User: Which surface of the target does this antibody Fv cover? The target is an HMA domain-containing protein.

Target: MTSPSTSGSCCSSDGSCGSATAADGQGVGVTTVYKVSGMTCGHCEGAVSKEISALDGVTAVKAVAASGEVTVTSGAPLEEEAVRAAVDEAGYELVGTA

Starting Fv: VH: QVQLKESGPGLVAPSQSLSITCTVSGFSLSLHRANWVRQPPGKGLEWLGMIYYGGSTEYNSALKSRLSISKDNSKSQVFLKMNSLHTDDTARYYCARRTGLGFQYWGQGTTLTVSS VL: DIQMTQSPASLSASVGETVTITCRASGNIDDDLAWYQQKQGKSPQLLVYYGDHLFDGVPSRFSGSGSGTQYSLKINSLQPEDFGSYYCQHNGDYPLTFGGGTKLEIK

Folding the sequences together gives this model.
Amino acid sequence: MTSPSTSGSCCSSDGSCGSATAADGQGVGVTTVYKVSGMTCGHCEGAVSKEISALDGVTAVKAVAASGEVTVTSGAPLEEEAVRAAVDEAGYELVGTA
Amino acid sequence: QVQLKESGPGLVAPSQSLSITCTVSGFSLSLHRANWVRQPPGKGLEWLGMIYYGGSTEYNSALKSRLSISKDNSKSQVFLKMNSLHTDDTARYYCARRTGLGFQYWGQGTTLTVSS
Amino acid sequence: DIQMTQSPASLSASVGETVTITCRASGNIDDDLAWYQQKQGKSPQLLVYYGDHLFDGVPSRFSGSGSGTQYSLKINSLQPEDFGSYYCQHNGDYPLTFGGGTKLEIK
């Protein structure tokens, strides 16, 4: 990873610099699979993905209603209460990790 | 459980300002949004505005110039201020929590009467 | 801003009848349409979300349908507890708006 200066940085405030190889200590992206109850359709998947994507440090979200699994990639581990609140705002319930 | 409870002055004269407080429990205002909705007697529901967990706001376009929504996360309180009251502002005022499904959680509402 | 046009404004029906209430959005709302029931003196209660999904605990005689800009709430075999007011609401981008309401009265 290039090590940009503050004025020319390739890193964003959302932690995008923290993917697999980071210049200043190396973040490795973490992937966590959450279990969410109540998702039944594509609208549900979209709502959950939208709310979780708004959390700081999240770079990818995949929600699958059929399994109730939500795969989240982030620069660092997320606080469970922040993920729970995002799932609650979408209208569903975080039941744990897979 | 999620609960919201409004409290306000009940009666206010025209041209004065309304201030209503919503006290919430069962969820954190630092992580969740809050909304205000009103209903004039015998009439329909009107969304007034909302505040994001980060403090930014959205307002009903027709009332925007007279509305201000704020909050105090540490007190679990959301505030509605409306300036330049008119008798048409007589209504029941609700605070509510909206999710991706809709308005799932409502307070009981508080009645404001604007009368001289 | 999206305007919601709800009809009829009032409706009289007998217990056991089937009624339909309609709601039209002035623009695309991506099926982000909710229906509420409000009994006199009470706060509104969510009935339907995403246009056709029944909220948990709502009796199956209620159903939502529609897409695009046209939506309906149908109540089969009307019961005494179903009388009250009904509102549609687009639950998408701000600002949010409600339909004008339908007052459902016993005939």

Expert: It covers an acidic helix around Glu81 to Glu89, the following loop at Gly91 and Tyr92, and a neighboring patch including His43 and Glu51. Heavy and light chain residues carry H: and L:, target residues have no prefix, and numbering is sequential along each chain. Every structure and outcome here is predicted, with no binding measurements involved.

User: What does the first trial do, with H:threonine 99 to lysine and L:tyrosine 50 to phenylalanine?

Expert: Predicted binding is weaker than for the start, which remains the incumbent, the best design so far. H:Lys99 trades contact with Gly91 for a salt bridge to Asp88. L:Phe50 keeps His43 but loses Cys41, Cys44 and the hydrogen bond to Tyr92. The binder shifts, breaking H:Arg33's salt bridge to Glu89.

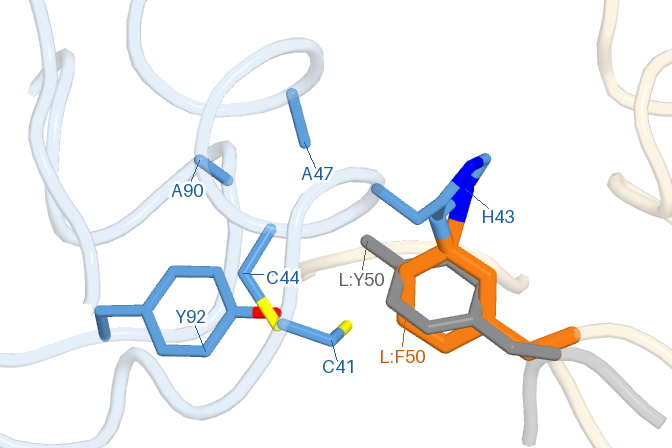
L:tyrosine 50 to phenylalanine near His43 and Tyr92, with the old side chain gray, the new orange and target residues blue. Here and below, any dashes link polar atoms that lie close in one sampled model; a bond that most other predictions lack is treated as absent in the text.

User: And H:leucine 101 to histidine with L:aspartate 31 to glutamate?

Expert: The pair is predicted to be harmless but no gain, so the incumbent stays. H:His101 keeps leucine's contacts with Gly91 and Tyr92 and hydrogen-bonds to the latter, while L:Glu31 still only grazes His43. A shift separates H:Thr99 from Gly91, perhaps offsetting the new bond.

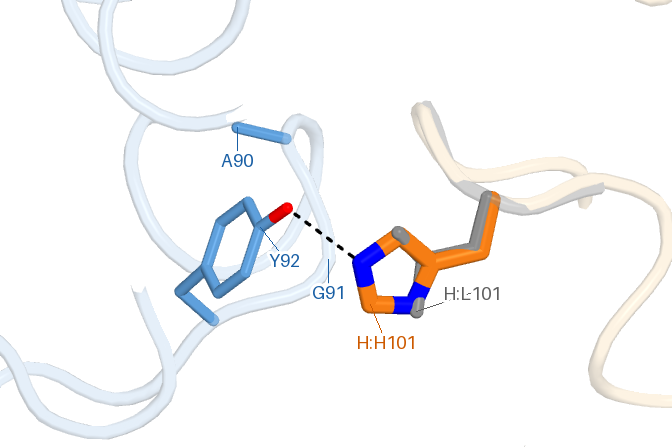
H:leucine 101 to histidine beside Gly91 and Tyr92.

User: What about H:histidine 32 to lysine with L:aspartate 30 to asparagine?

Expert: Computed binding goes down sharply, and no reliable pose emerges. H:His32 rests against Ala85 and hydrogen-bonds to Glu89, whereas L:Asp30 only brushes His43. Positive charge alone may not replace a ring on this helix.

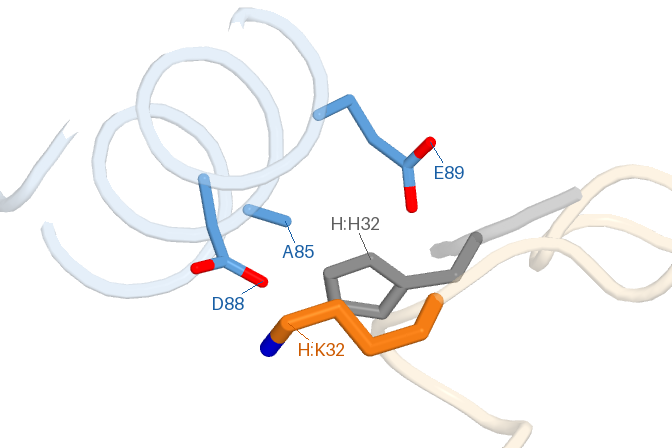
H:histidine 32 to lysine near Ala85, Asp88 and Glu89.

User: H:arginine 33 to alanine with L:tyrosine 50 to phenylalanine?

Expert: This is predicted to be very harmful, leaving the binder's placement uncertain. Alanine cannot form arginine's salt bridges to Glu51 and Glu89, and phenylalanine lacks the hydroxyl that bonds to Tyr92. Either loss could contribute.

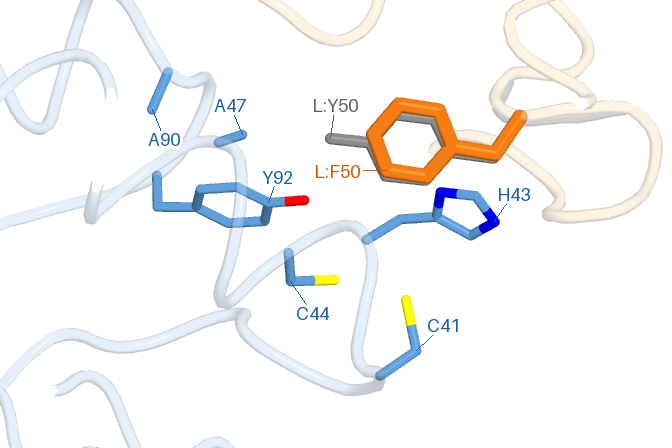
L:tyrosine 50 to phenylalanine near His43 and Tyr92, overlaid on the earlier pose.

User: H:histidine 32 to tyrosine with H:serine 56 to aspartate?

Expert: The modelled interface improves, making this the incumbent. H:Tyr32 retains contact with Ala85 and Glu89, and its hydrogen bond goes to Asp88 instead of Glu89. Neither H:Ser56 nor H:Asp56 steadily touches the target, so the longer aromatic side chain is the likelier cause, though it is not tested alone.

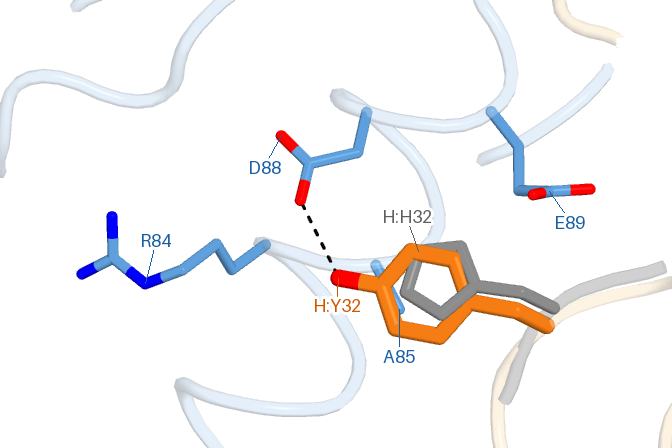
H:histidine 32 to tyrosine near Ala85, Asp88 and Glu89.

User: How about H:tyrosine 32 to aspartate with L:aspartate 30 to leucine?

Expert: Predicted binding is much weaker, with no dependable pose. H:Asp32 removes the ring and would put negative charge beside Asp88 and Glu89, plausibly repelling them. The effect of L:Leu30 cannot be separated.

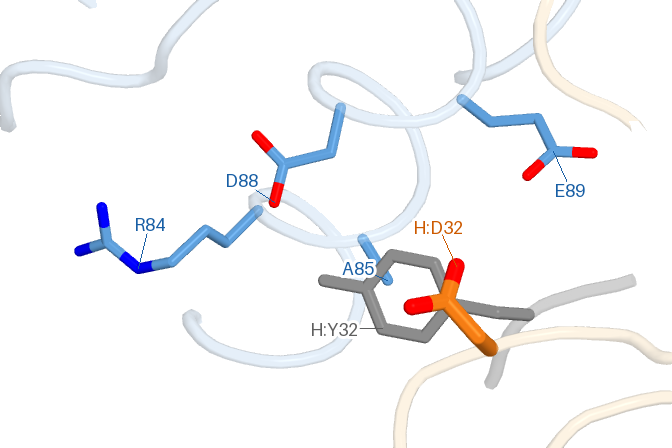
H:tyrosine 32 to aspartate beside Asp88 and Glu89.

User: H:leucine 31 to lysine with H:glutamine 104 to leucine?

Expert: Computed binding goes down steeply, and the pose is unresolved. H:Leu31 lies against Glu81 and Ala85, while H:Gln104 hardly reaches Gly91. Losing leucine's nonpolar fit may cost more than lysine's charge offers.

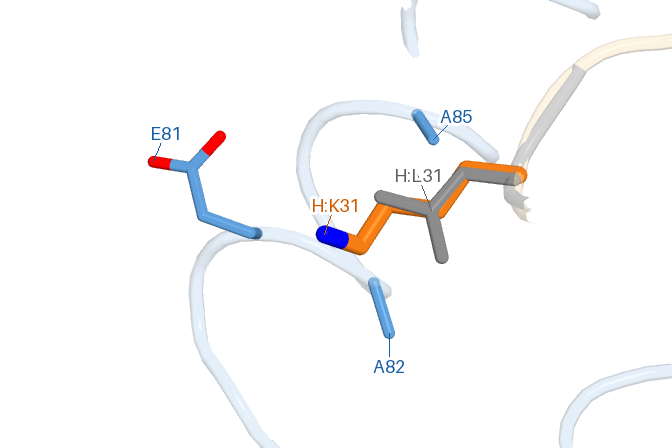
H:leucine 31 to lysine near Glu81 and Ala85, overlaid on the earlier pose.

User: H:tyrosine 32 to serine, H:arginine 33 to isoleucine and L:aspartate 30 to proline?

Expert: Together they are predicted to be very harmful, and the binder finds no convincing position. Serine is probably too short to span Ala85 to Glu89, and isoleucine cannot pair with Glu51 or Glu89. Proline might also distort its loop.

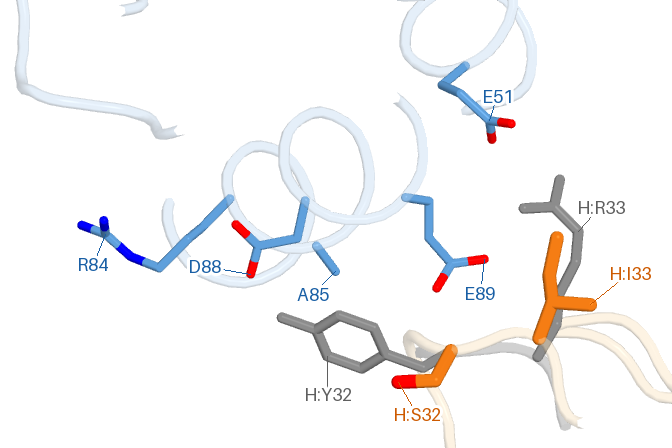
H:tyrosine 32 to serine and H:arginine 33 to isoleucine near Glu51, Asp88 and Glu89, overlaid on the earlier pose.

User: H:tyrosine 32 to leucine, H:threonine 99 to isoleucine and L:aspartate 30 to glycine?

Expert: The modelled interface deteriorates greatly. Leucine cannot supply tyrosine's hydrogen bond to Asp88, and isoleucine adds bulk where threonine meets Gly91. Without a trustworthy pose, these explanations remain tentative.

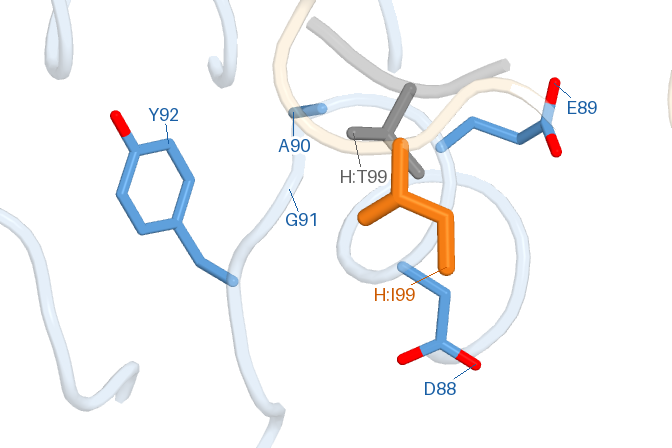
H:threonine 99 to isoleucine near Asp88 and Gly91, overlaid on the earlier pose.

User: What follows from H:leucine 101 to lysine with L:aspartate 32 to glutamate?

Expert: Predicted binding is stronger, and both mutations join the incumbent. Where leucine simply touches Gly91, H:Lys101 also hydrogen-bonds to its backbone and lies against Tyr92. A long carbon chain with a donor at its tip seems suited to this loop. L:Glu32 just reaches His43, which aspartate does not steadily contact, and may contribute.

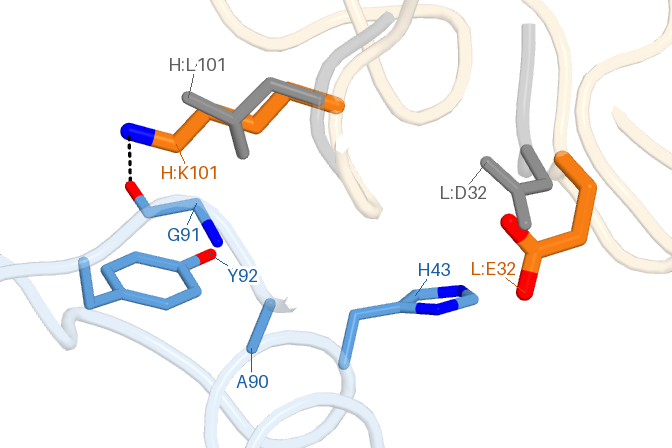
H:leucine 101 to lysine and L:aspartate 32 to glutamate with His43, Gly91 and Tyr92.

User: H:leucine 31 to isoleucine with L:aspartate 30 to leucine?

Expert: Computed binding goes down markedly. H:Ile31 keeps Glu81 and Ala85 but loses Ala82, and L:Leu30 loses a faint contact with His43. The binder moves, and H:Tyr32's hydrogen bond to Asp88 disappears. Branching nearer the backbone may make isoleucine fit this helix poorly.

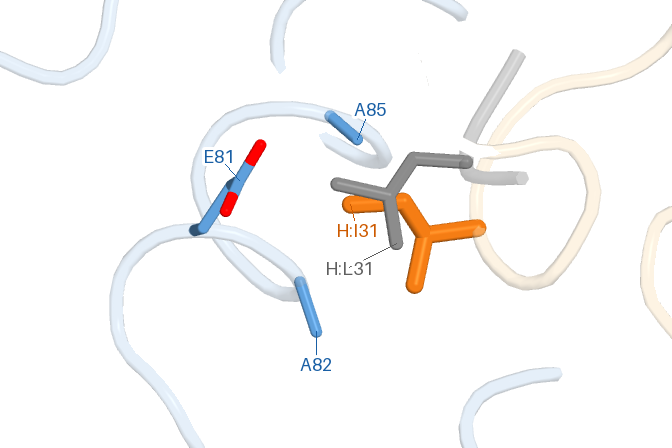
H:leucine 31 to isoleucine beside Glu81, Ala82 and Ala85.

User: H:leucine 31 to isoleucine again, with H:glycine 100 to arginine?

Expert: This is predicted to be harmful. H:Arg100 keeps glycine's backbone hydrogen bond to Glu89 and adds contacts, including a salt bridge to Glu51, but approaches positively charged Lys50. H:Ile31 retains only Ala85. Repulsion or lost packing may outweigh the gains.

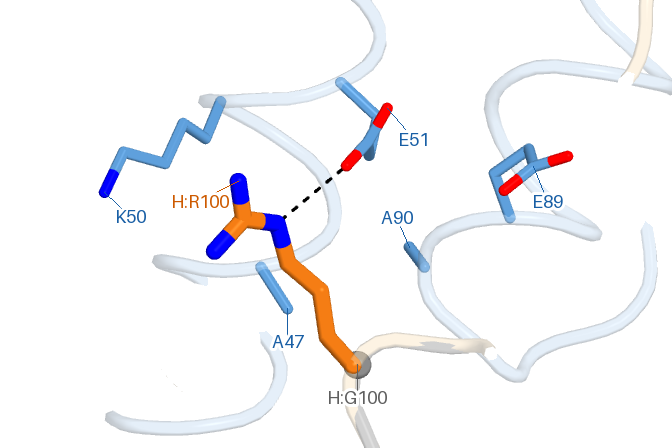
H:glycine 100 to arginine near Lys50, Glu51 and Glu89.

User: H:tyrosine 32 to histidine, H:glycine 100 to alanine and L:aspartate 31 to glycine?

Expert: The modelled interface deteriorates. H:His32 bonds to Glu89 instead of Asp88, H:Ala100 adds contact with Ala90, and L:Gly31 nearly loses His43. Hydrogen bonds from H:Arg33 to Glu89 and L:Tyr50 to Tyr92 also vanish, leaving several possible causes.

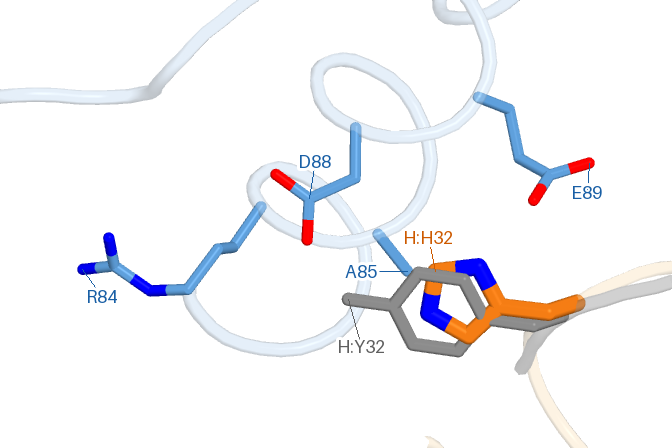
H:tyrosine 32 to histidine beside Asp88 and Glu89.

User: And H:tyrosine 32 to histidine with H:glycine 54 to asparagine?

Expert: Predicted binding is weaker. The hydrogen bond again moves from Asp88 to Glu89, while neither H:Gly54 nor H:Asn54 makes lasting target contact. This supports a preference for tyrosine, although replacing glycine could affect loop shape.

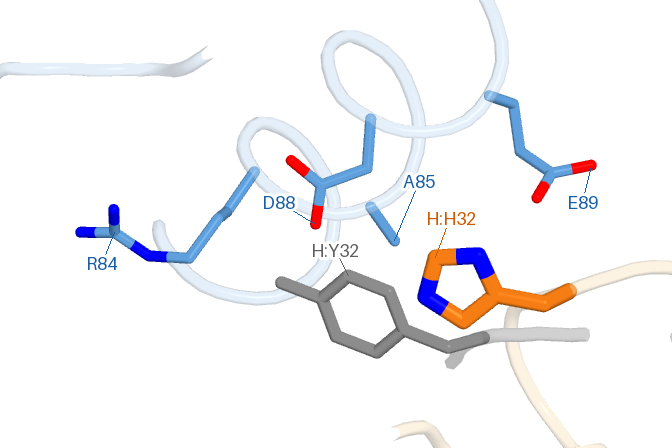
H:tyrosine 32 to histidine with Ala85, Asp88 and Glu89.

User: H:leucine 31 to aspartate with H:lysine 101 to glutamine?

Expert: Computed binding goes down a long way. H:Asp31 loses Glu81 and Ala82, plausibly repelled by the acidic helix. H:Gln101 preserves the hydrogen bond to Gly91's backbone but gives up Tyr92.

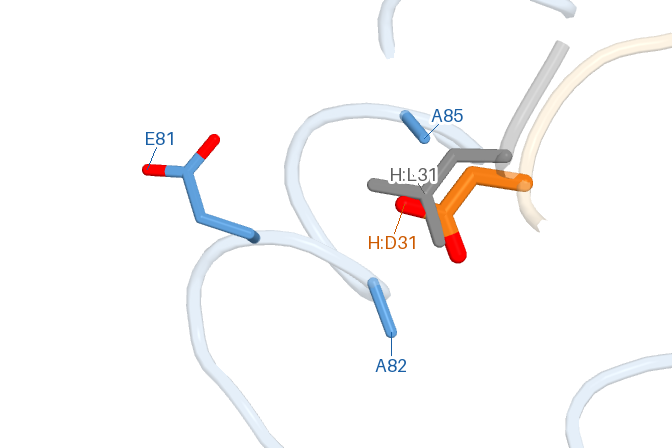
H:leucine 31 to aspartate near Glu81, Ala82 and Ala85.

User: H:tyrosine 53 to lysine, H:arginine 98 to valine and L:glycine 92 to aspartate?

Expert: The set is predicted to be helpful and becomes the incumbent. H:Lys53 skims Leu55 where tyrosine skims Ala54, H:Val98 drops a marginal contact with Glu89, and L:Asp92 newly brushes Ser7 to Ser9. The pose shifts, settling H:Arg33 against Glu89 and easing L:Asp31 off His43. These small changes do not clearly explain the gain.

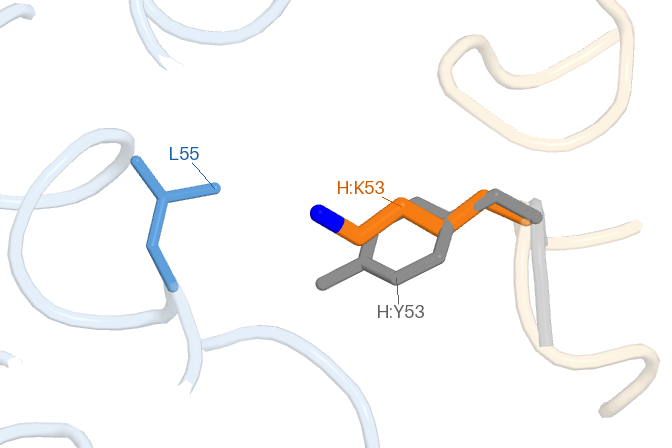
H:tyrosine 53 to lysine near Leu55, with the old binder overlaid on the new pose.

User: H:tyrosine 32 to histidine, H:tyrosine 52 to aspartate and H:lysine 101 to leucine?

Expert: Predicted binding is weaker. H:His32 exchanges the Asp88 hydrogen bond for one to Glu89, and H:Leu101 loses both Tyr92 and the bond to Gly91's backbone as the binder shifts. H:Asp52, like the tyrosine it replaces, has no stable target contact.

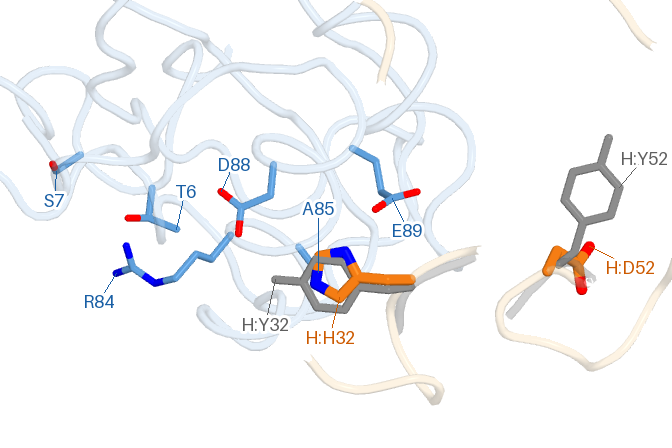
H:tyrosine 32 to histidine and H:tyrosine 52 to aspartate with Ser7, Asp88 and Glu89.

User: Which design is best overall?

Expert: The incumbent carrying H:Tyr32, H:Lys53, H:Asp56, H:Val98, H:Lys101, L:Glu32 and L:Asp92. Its predicted binding is far stronger than the start's, and its interface is confidently modelled.

Final Fv: VH: QVQLKESGPGLVAPSQSLSITCTVSGFSLSLYRANWVRQPPGKGLEWLGMIYKGGDTEYNSALKSRLSISKDNSKSQVFLKMNSLHTDDTARYYCARVTGKGFQYWGQGTTLTVSS VL: DIQMTQSPASLSASVGETVTITCRASGNIDDELAWYQQKQGKSPQLLVYYGDHLFDGVPSRFSGSGSGTQYSLKINSLQPEDFGSYYCQHNDDYPLTFGGGTKLEIK

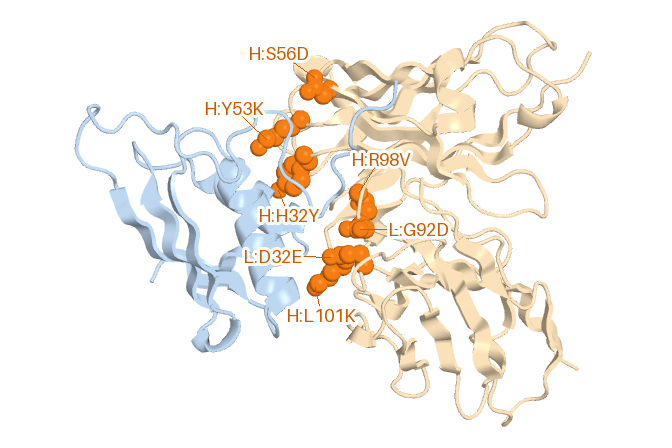
The whole final complex, with the target pale blue, the binder pale orange and side chains differing from the start as orange spheres.

User: What does this target want from a binder?

Expert: Along the acidic helix, the predictions favor nonpolar H:Leu31 against Ala82 and Ala85, aromatic H:Tyr32 bonding to Asp88, and positive H:Arg33 bridging Glu51 and Glu89. At the following loop, they favor compact H:Thr99, H:Gly100 with its backbone bond to Glu89, and a long donor, H:Lys101, reaching Gly91 and Tyr92. L:Tyr50 and L:Glu32 add hydrogen bonds to Tyr92 and His43, respectively.

They disfavor replacing H:Leu31 or H:Tyr32, whether with charged or similar side chains, and removing H:Arg33's charge or L:Tyr50's hydroxyl. Mutations of L:Asp30 also fare badly, but always alongside changes at the helix. Every trial combines mutations, so each position's preference remains an inference.